An exposed β-sheet poses a problem of mixed chemistry: a binder must cover its nonpolar side chains while leaving the charged groups among them either water or a partner. The target here was an acylphosphatase from Ustilaginomycotina, and the binder was a helical protein of 78 residues.

Target sequence: MSSYLYFRVTGLVQGVLFRKSTLQQAHDLQLRGWVRNEPDGSVCGEAAGPTEHVQRLRDYLHIGPREARVDNVDVMFIKHHDISTSTLPIPFEIRS

Starting binder: SERYRELVDEAVEDVYKILGEKEAKERLKKAKTPEEKFEVLVDLMIEGKISPEEKKGRIYAEFFNRMSEAAKAAEAAQ

A model of the two together, with the target as the first chain:
Amino acid sequence: MSSYLYFRVTGLVQGVLFRKSTLQQAHDLQLRGWVRNEPDGSVCGEAAGPTEHVQRLRDYLHIGPREARVDNVDVMFIKHHDISTSTLPIPFEIRS
Amino acid sequence: SERYRELVDEAVEDVYKILGEKEAKERLKKAKTPEEKFEVLVDLMIEGKISPEEKKGRIYAEFFNRMSEAAKAAEAAQ
Repeated sequence: MSSYLYFRVTGLVQGVLFRKSTLQQAHDLQLRGWVRNEPDGSVCGEAAGPTEHVQRLRDYLHIGPREARVDNVDVMFIKHHDISTSTLPIPFEIRS
Repeated sequence: SERYRELVDEAVEDVYKILGEKEAKERLKKAKTPEEKFEVLVDLMIEGKISPEEKKGRIYAEFFNRMSEAAKAAEAAQ
């Protein structure tokens, strides 16, 4: 069973290696997707893969790396039977 | 679920603006219930036809906010 995740993380989350730590988590969880800094100071991205692994990434986003202060995580988490038509990047990547 | 249906219907209207009437109508023509419509909207996101990476315009922002709220409403009903 697969899931799709869109996330928007707010707080002190840019300039603190948030994207790099998210990339490492997603790679360890074998998730496809991307993460990017947004002009408004947030960190946003998409991820897809096995439901339990997507859940672990979602949980991690509420914590972040040591230097981050996560104020809010707005997520769209959707269980979906098949993500084979996805065009999300493999492997997970940082985008600008 | 009245809130869920409203969010999904509004997100469908956003898709008509984003994809154009021809493609949106074709993709949604057999979706009758809010749940069926939501599934089509998710398929479009997964296929990359509507992506949050396309940060242009308020319509994309509104669509993703509505989808996020709809997903939370559906999860809470479990």

All structures were predicted, and every verdict on binding was computed from them rather than measured.

In the starting model, the binder's third helix lay against target Tyr4, Met76, Ile78, His80 and the loop beyond. The following binder loop reached target Trp34, and the fourth helix covered target Tyr6 and Met76. Each round edited the best design so far, called the reference.

In round 1, Phe64Lys rendered the binder far less sticky toward the target in the prediction. The phenylalanine, on the fourth helix, had rested on target Tyr6 and Met76, and the variant could not be placed reliably. Lysine probably replaced that nonpolar contact poorly, so the starting design stood.

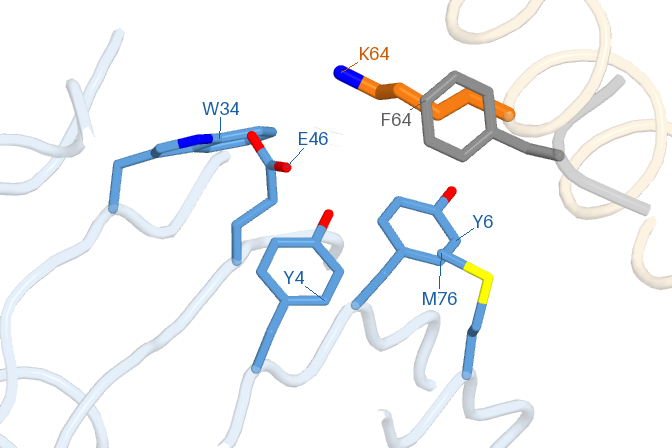
Phe64Lys near target Tyr6 and Met76, with the old side chain gray, the new one orange and target residues blue. In every panel, a dashed line is a polar contact in that particular model; the text goes by what most predictions agree on, which may be fewer bonds.

In round 2, Ile46Leu seemed to help predicted binding and was kept. Like isoleucine, this third-helix leucine nestled against target Tyr4, His80, Ile83 and Ser86 and made a main-chain hydrogen bond with Thr87. It added a backbone hydrogen bond to target Ser86, although some contacts elsewhere lapsed. Moving the side-chain branch outward may have eased the fit against the target loop.

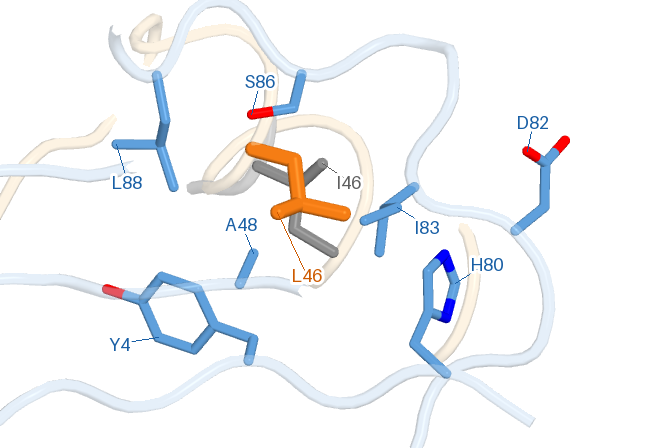
Ile46Leu among target Tyr4, His80, Ile83 and Ser86.

Under Glu47Ser, in round 3, predicted affinity moved sharply downward. The third-helix glutamate had touched target Thr85 and made a backbone hydrogen bond to Thr87. No dependable complex emerged with serine, which favors helices less and might have unsettled this segment.

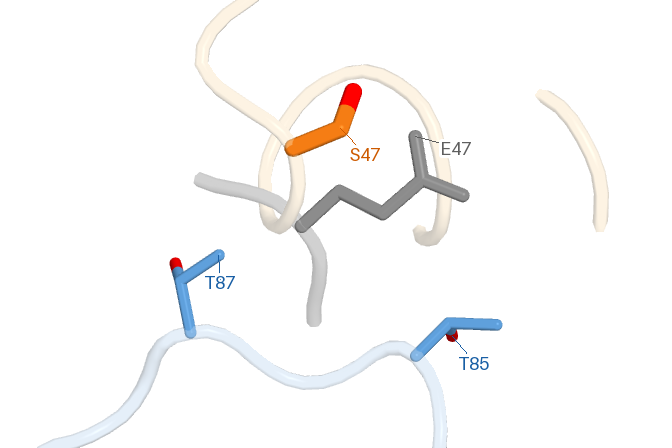
Glu47Ser, overlaid on the earlier pose, beside target Thr85 and Thr87.

Engineered into the Leu46 reference in round 4, Phe64Lys again greatly loosened modelled binding. The ring now contacted only target Met76, yet exchanging it for lysine still left the binder's placement uncertain.

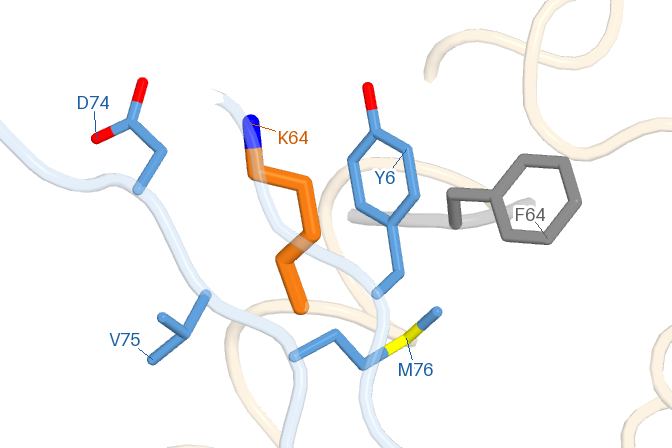
Phe64Lys, overlaid on the earlier pose, near target Tyr6, Asp74 and Met76.

With Asp43Thr, Glu53Lys and Glu75Asp, in round 5, computed binding came out far weaker than for the reference. Binder Asp43 had hydrogen-bonded to target His80, loop residue Glu53 had formed salt bridges with target Arg36 and Arg95, and Glu75 had no steady partner. Lysine facing two arginines was plausibly repelled, but the edits were not separated.

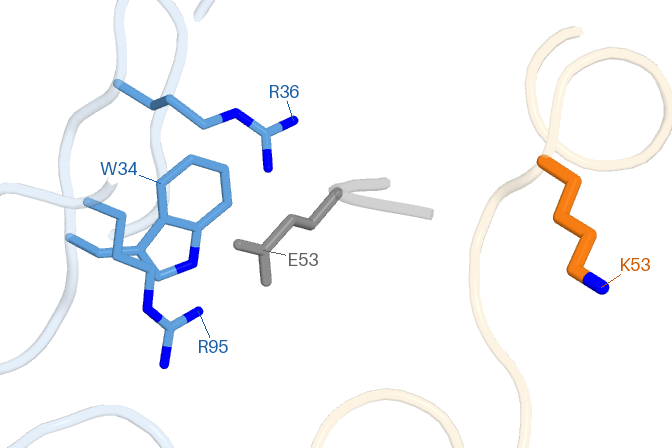
Glu53Lys, overlaid on the earlier pose, by target Trp34, Arg36 and Arg95.

In round 6, Met45Arg, Pro52Gln and Ala71Phe made the modelled binder much less sticky. The methionine had covered target Tyr4 and Met76, the proline had met target Tyr6 and Glu46, and the alanine had grazed target Phe77 and Ile78. Buried charge, a looser loop or crowding could each have been responsible.

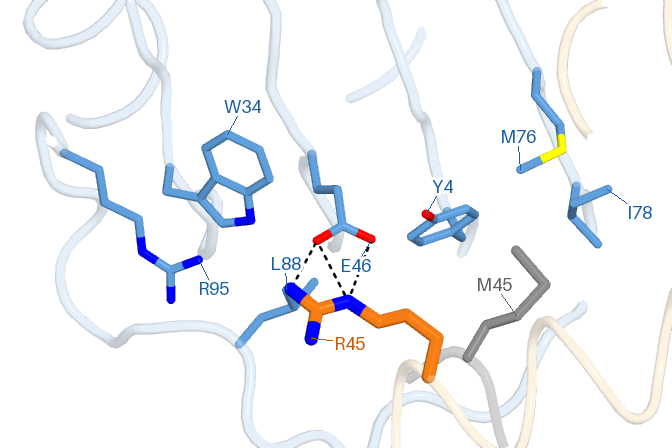
Met45Arg near target Tyr4, Met76 and Ile78.

In round 7, Glu39Asp appeared to help computed binding and entered the reference. Both acids leaned on target His80 from the third helix, so the contacts did not explain the preference for the shorter one.

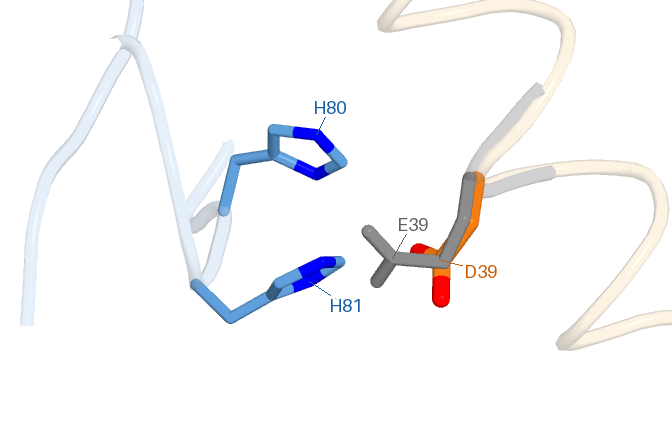
Glu39Asp beside target His80 and His81.

Under Asp39Glu, Leu46Ala and Lys55Ile, in round 8, expected affinity fell steeply. The set undid the previous gain, shortened the leucine lodged between target Tyr4 and Ile83, and removed a loop lysine's salt bridge to target Glu38. Any of these losses could have mattered.

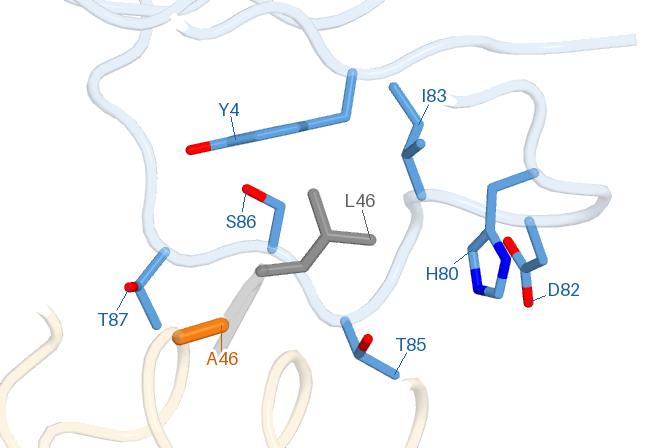
Leu46Ala, overlaid on the earlier pose, among target Tyr4, His80 and Ile83.

Built into the reference in round 9, Val40Ile, Leu41Met and Leu46Pro loosened predicted binding severely. Of these positions, only 46 had steadily touched the target. Proline lacks an amide hydrogen and distorts helices, which made it the likeliest cause, though an unproven one.

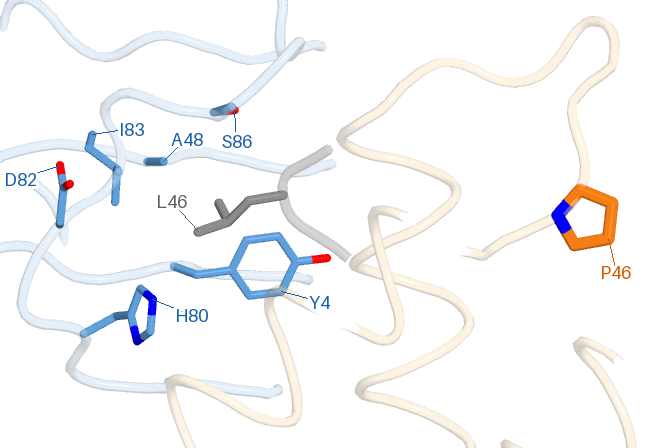
Leu46Pro, overlaid on the earlier pose, near target Tyr4, Ile83 and Ser86.

With Phe38Asn, Asp43Thr and Glu47Trp, in round 10, modelled binding came out much weaker. The original third-helix residues had engaged target Ile78, His80 and Thr87, respectively. The variant lost a nonpolar contact surface and two acids together, and gave no trustworthy arrangement from which to assign blame.

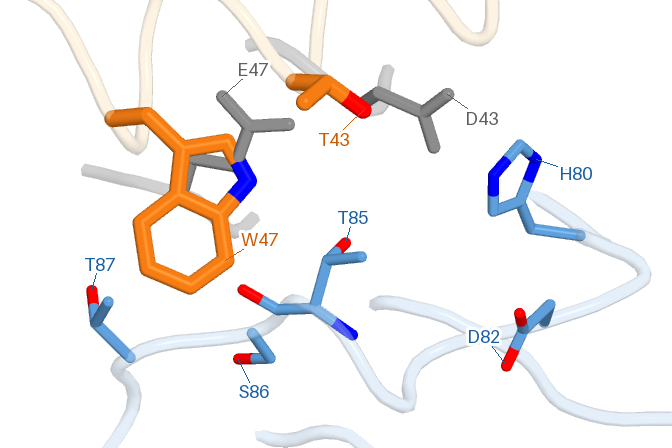
Glu47Trp and Asp43Thr, overlaid on the earlier pose, near target His80 and Thr87.

In round 11, Glu10Lys, Ile59Ser and Phe64Arg rendered the binder stickier by prediction, and all were carried forward. Binder positions 10 and 59 made no steady contact. Arg64 lay on target Tyr6 and Met76 and formed a salt bridge with target Asp74, while binder Glu75 gained one with target Lys79. Arginine's flat guanidinium group may have combined ring-like packing with charge pairing in a way lysine could not, although the accompanying edits could also have contributed.

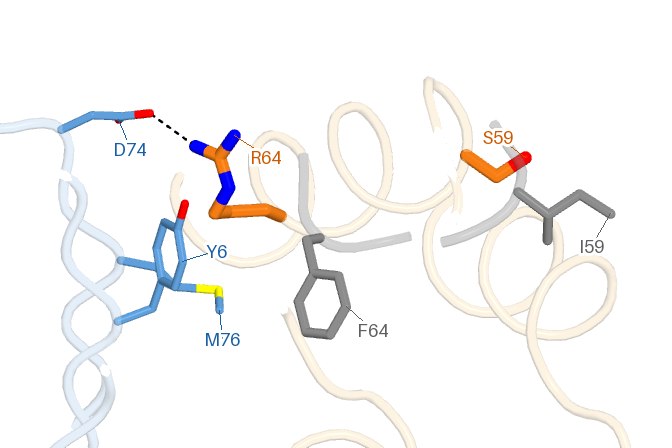
Phe64Arg and Ile59Ser, shown with target Tyr6, Asp74 and Met76.

In round 12, the reversions Asp39Glu, Leu46Ile and Arg64Phe seemed to hurt predicted binding badly. Binder Glu39 hydrogen-bonded to target His80 and Ile46 kept leucine's contacts, but the salt bridges to target Asp74 and Lys79 vanished. Binder Lys10 and Ser59 remained, so they were evidently insufficient to sustain the gains.

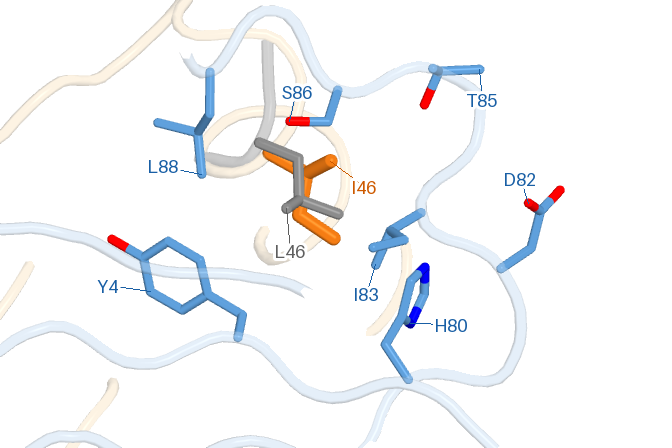
Leu46Ile among target Tyr4, His80, Ile83 and Ser86.

Under Glu47Tyr, in round 13, computed affinity dropped a long way. Glutamate's only steady contact had been its backbone hydrogen bond to target Thr87, yet tyrosine, like serine, yielded no convincing complex. That contact alone did not explain why both small and large replacements fared poorly.

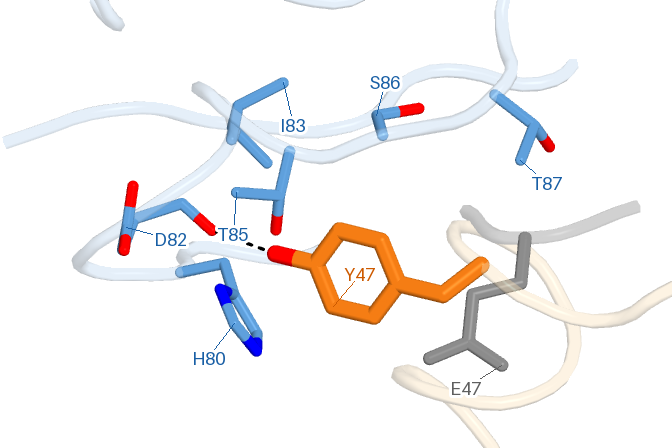
Glu47Tyr near target Thr85, Ser86 and Thr87.

Introduced in round 14, Tyr16Met roughly preserved predicted binding and was not adopted. Neither side chain at this first-helix position held on to the target.

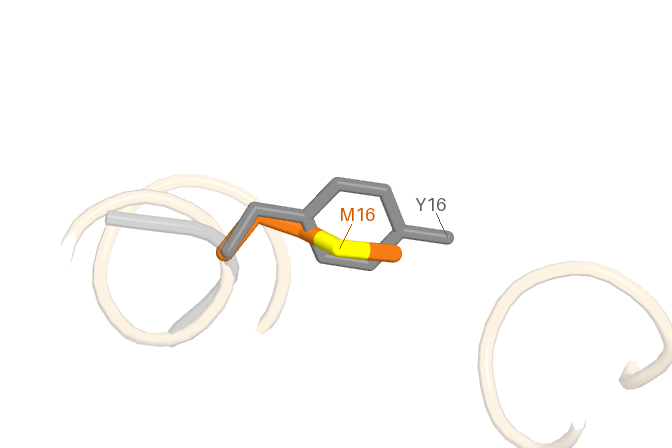
Tyr16Met, with no target residue close enough to draw.

With Leu46Gln, in round 15, modelled binding came out weaker than for the reference. Glutamine found a hydrogen bond to the backbone of target Asp82 but gave up the packing on Tyr4. Binder Asp39 and Asp43 also released target His80, and Arg64 lost its salt bridge. The new polar bond apparently could not repay the lost nonpolar fit.

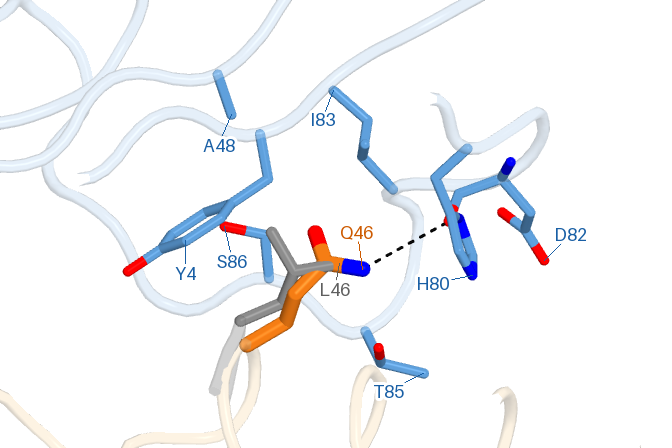
Leu46Gln among target Tyr4, His80, Asp82 and Ile83.

In round 16, Arg27Lys made the binder stickier in the calculation and was retained. This second-helix position had no lasting target contact before or after, and binder Met67 lost contact with target Met76, leaving the gain unexplained.

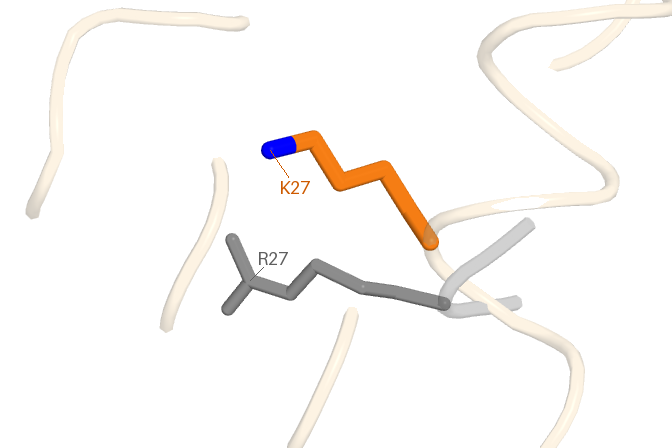
Arg27Lys, with no target residue near enough to show.

In round 17, Phe38Met, Leu41Met and Glu53Asp together seemed to help predicted binding and joined the reference. Met38 took over the ring's contact with target Ile78, while Met41 had no steady partner. Asp53 gave up glutamate's contacts with target Trp34, Arg36 and Arg95. Elsewhere, binder Leu46, Met67 and Ser68 regained target His80, Met76 and the Val75 backbone, respectively. Better seating of the helices may have outweighed the lost salt bridges.

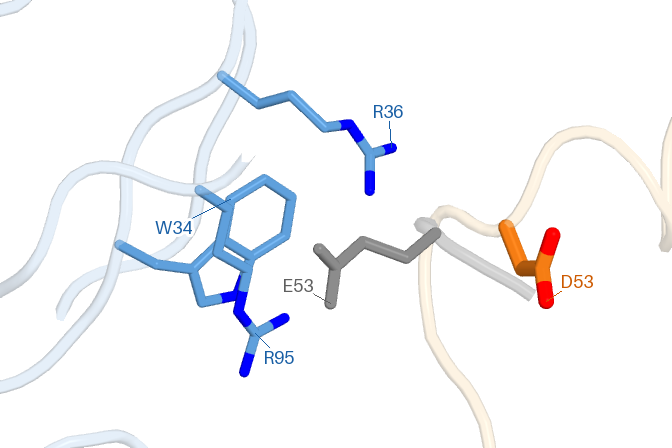
Glu53Asp, shown with target Trp34, Arg36 and Arg95.

Under Asn65Asp, in round 18, predicted affinity hardly moved, and the reference stayed. Although next to binder Arg64, this position engaged the target with neither the amide nor the acid.

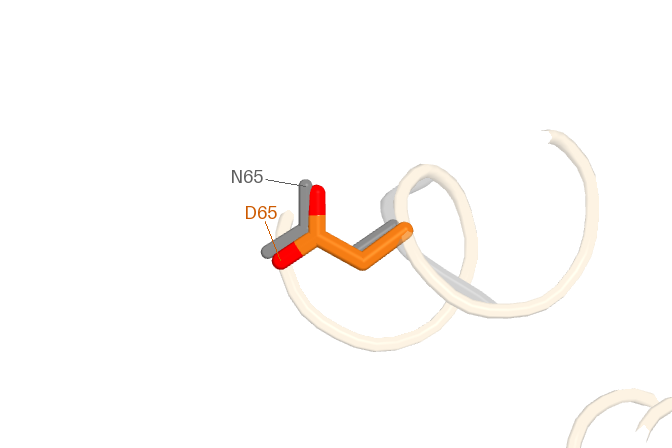
Asn65Asp, with no target residue within drawing range.

The best design was that of round 17, with a confidently modelled interface and far better predicted binding than the start. It carried Glu10Lys, Arg27Lys, Phe38Met, Glu39Asp, Leu41Met, Ile46Leu, Glu53Asp, Ile59Ser and Phe64Arg.

Final binder: SERYRELVDKAVEDVYKILGEKEAKEKLKKAKTPEEKMDVMVDLMLEGKISPDEKKGRSYAEFRNRMSEAAKAAEAAQ

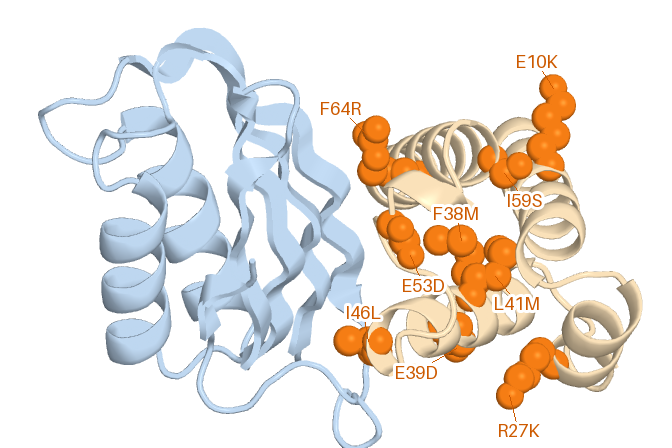
The final complex, with the target pale blue, the binder pale orange and side chains changed from the start as orange spheres.

Overall, the predictions favored nonpolar cover for target Tyr4, Met76 and Ile78, supplied by binder Met38, Val42, Met45 and Met67, with Pro52 against target Tyr6 and Trp34. They preferred leucine at binder position 46, where packing and backbone hydrogen bonds met the target loop. Around this center they favored aspartates at 39 and 43 beside target His80, glutamate at 47, and arginine at 64 reaching target Asp74. The salt bridges from binder position 53 appeared dispensable. The clearest things to avoid were lysine at 64, glutamine at 46, and serine or tyrosine at 47; alanine or proline at 46, arginine at 45, threonine at 43 and lysine at 53 were disfavored too, but were tried only alongside other edits.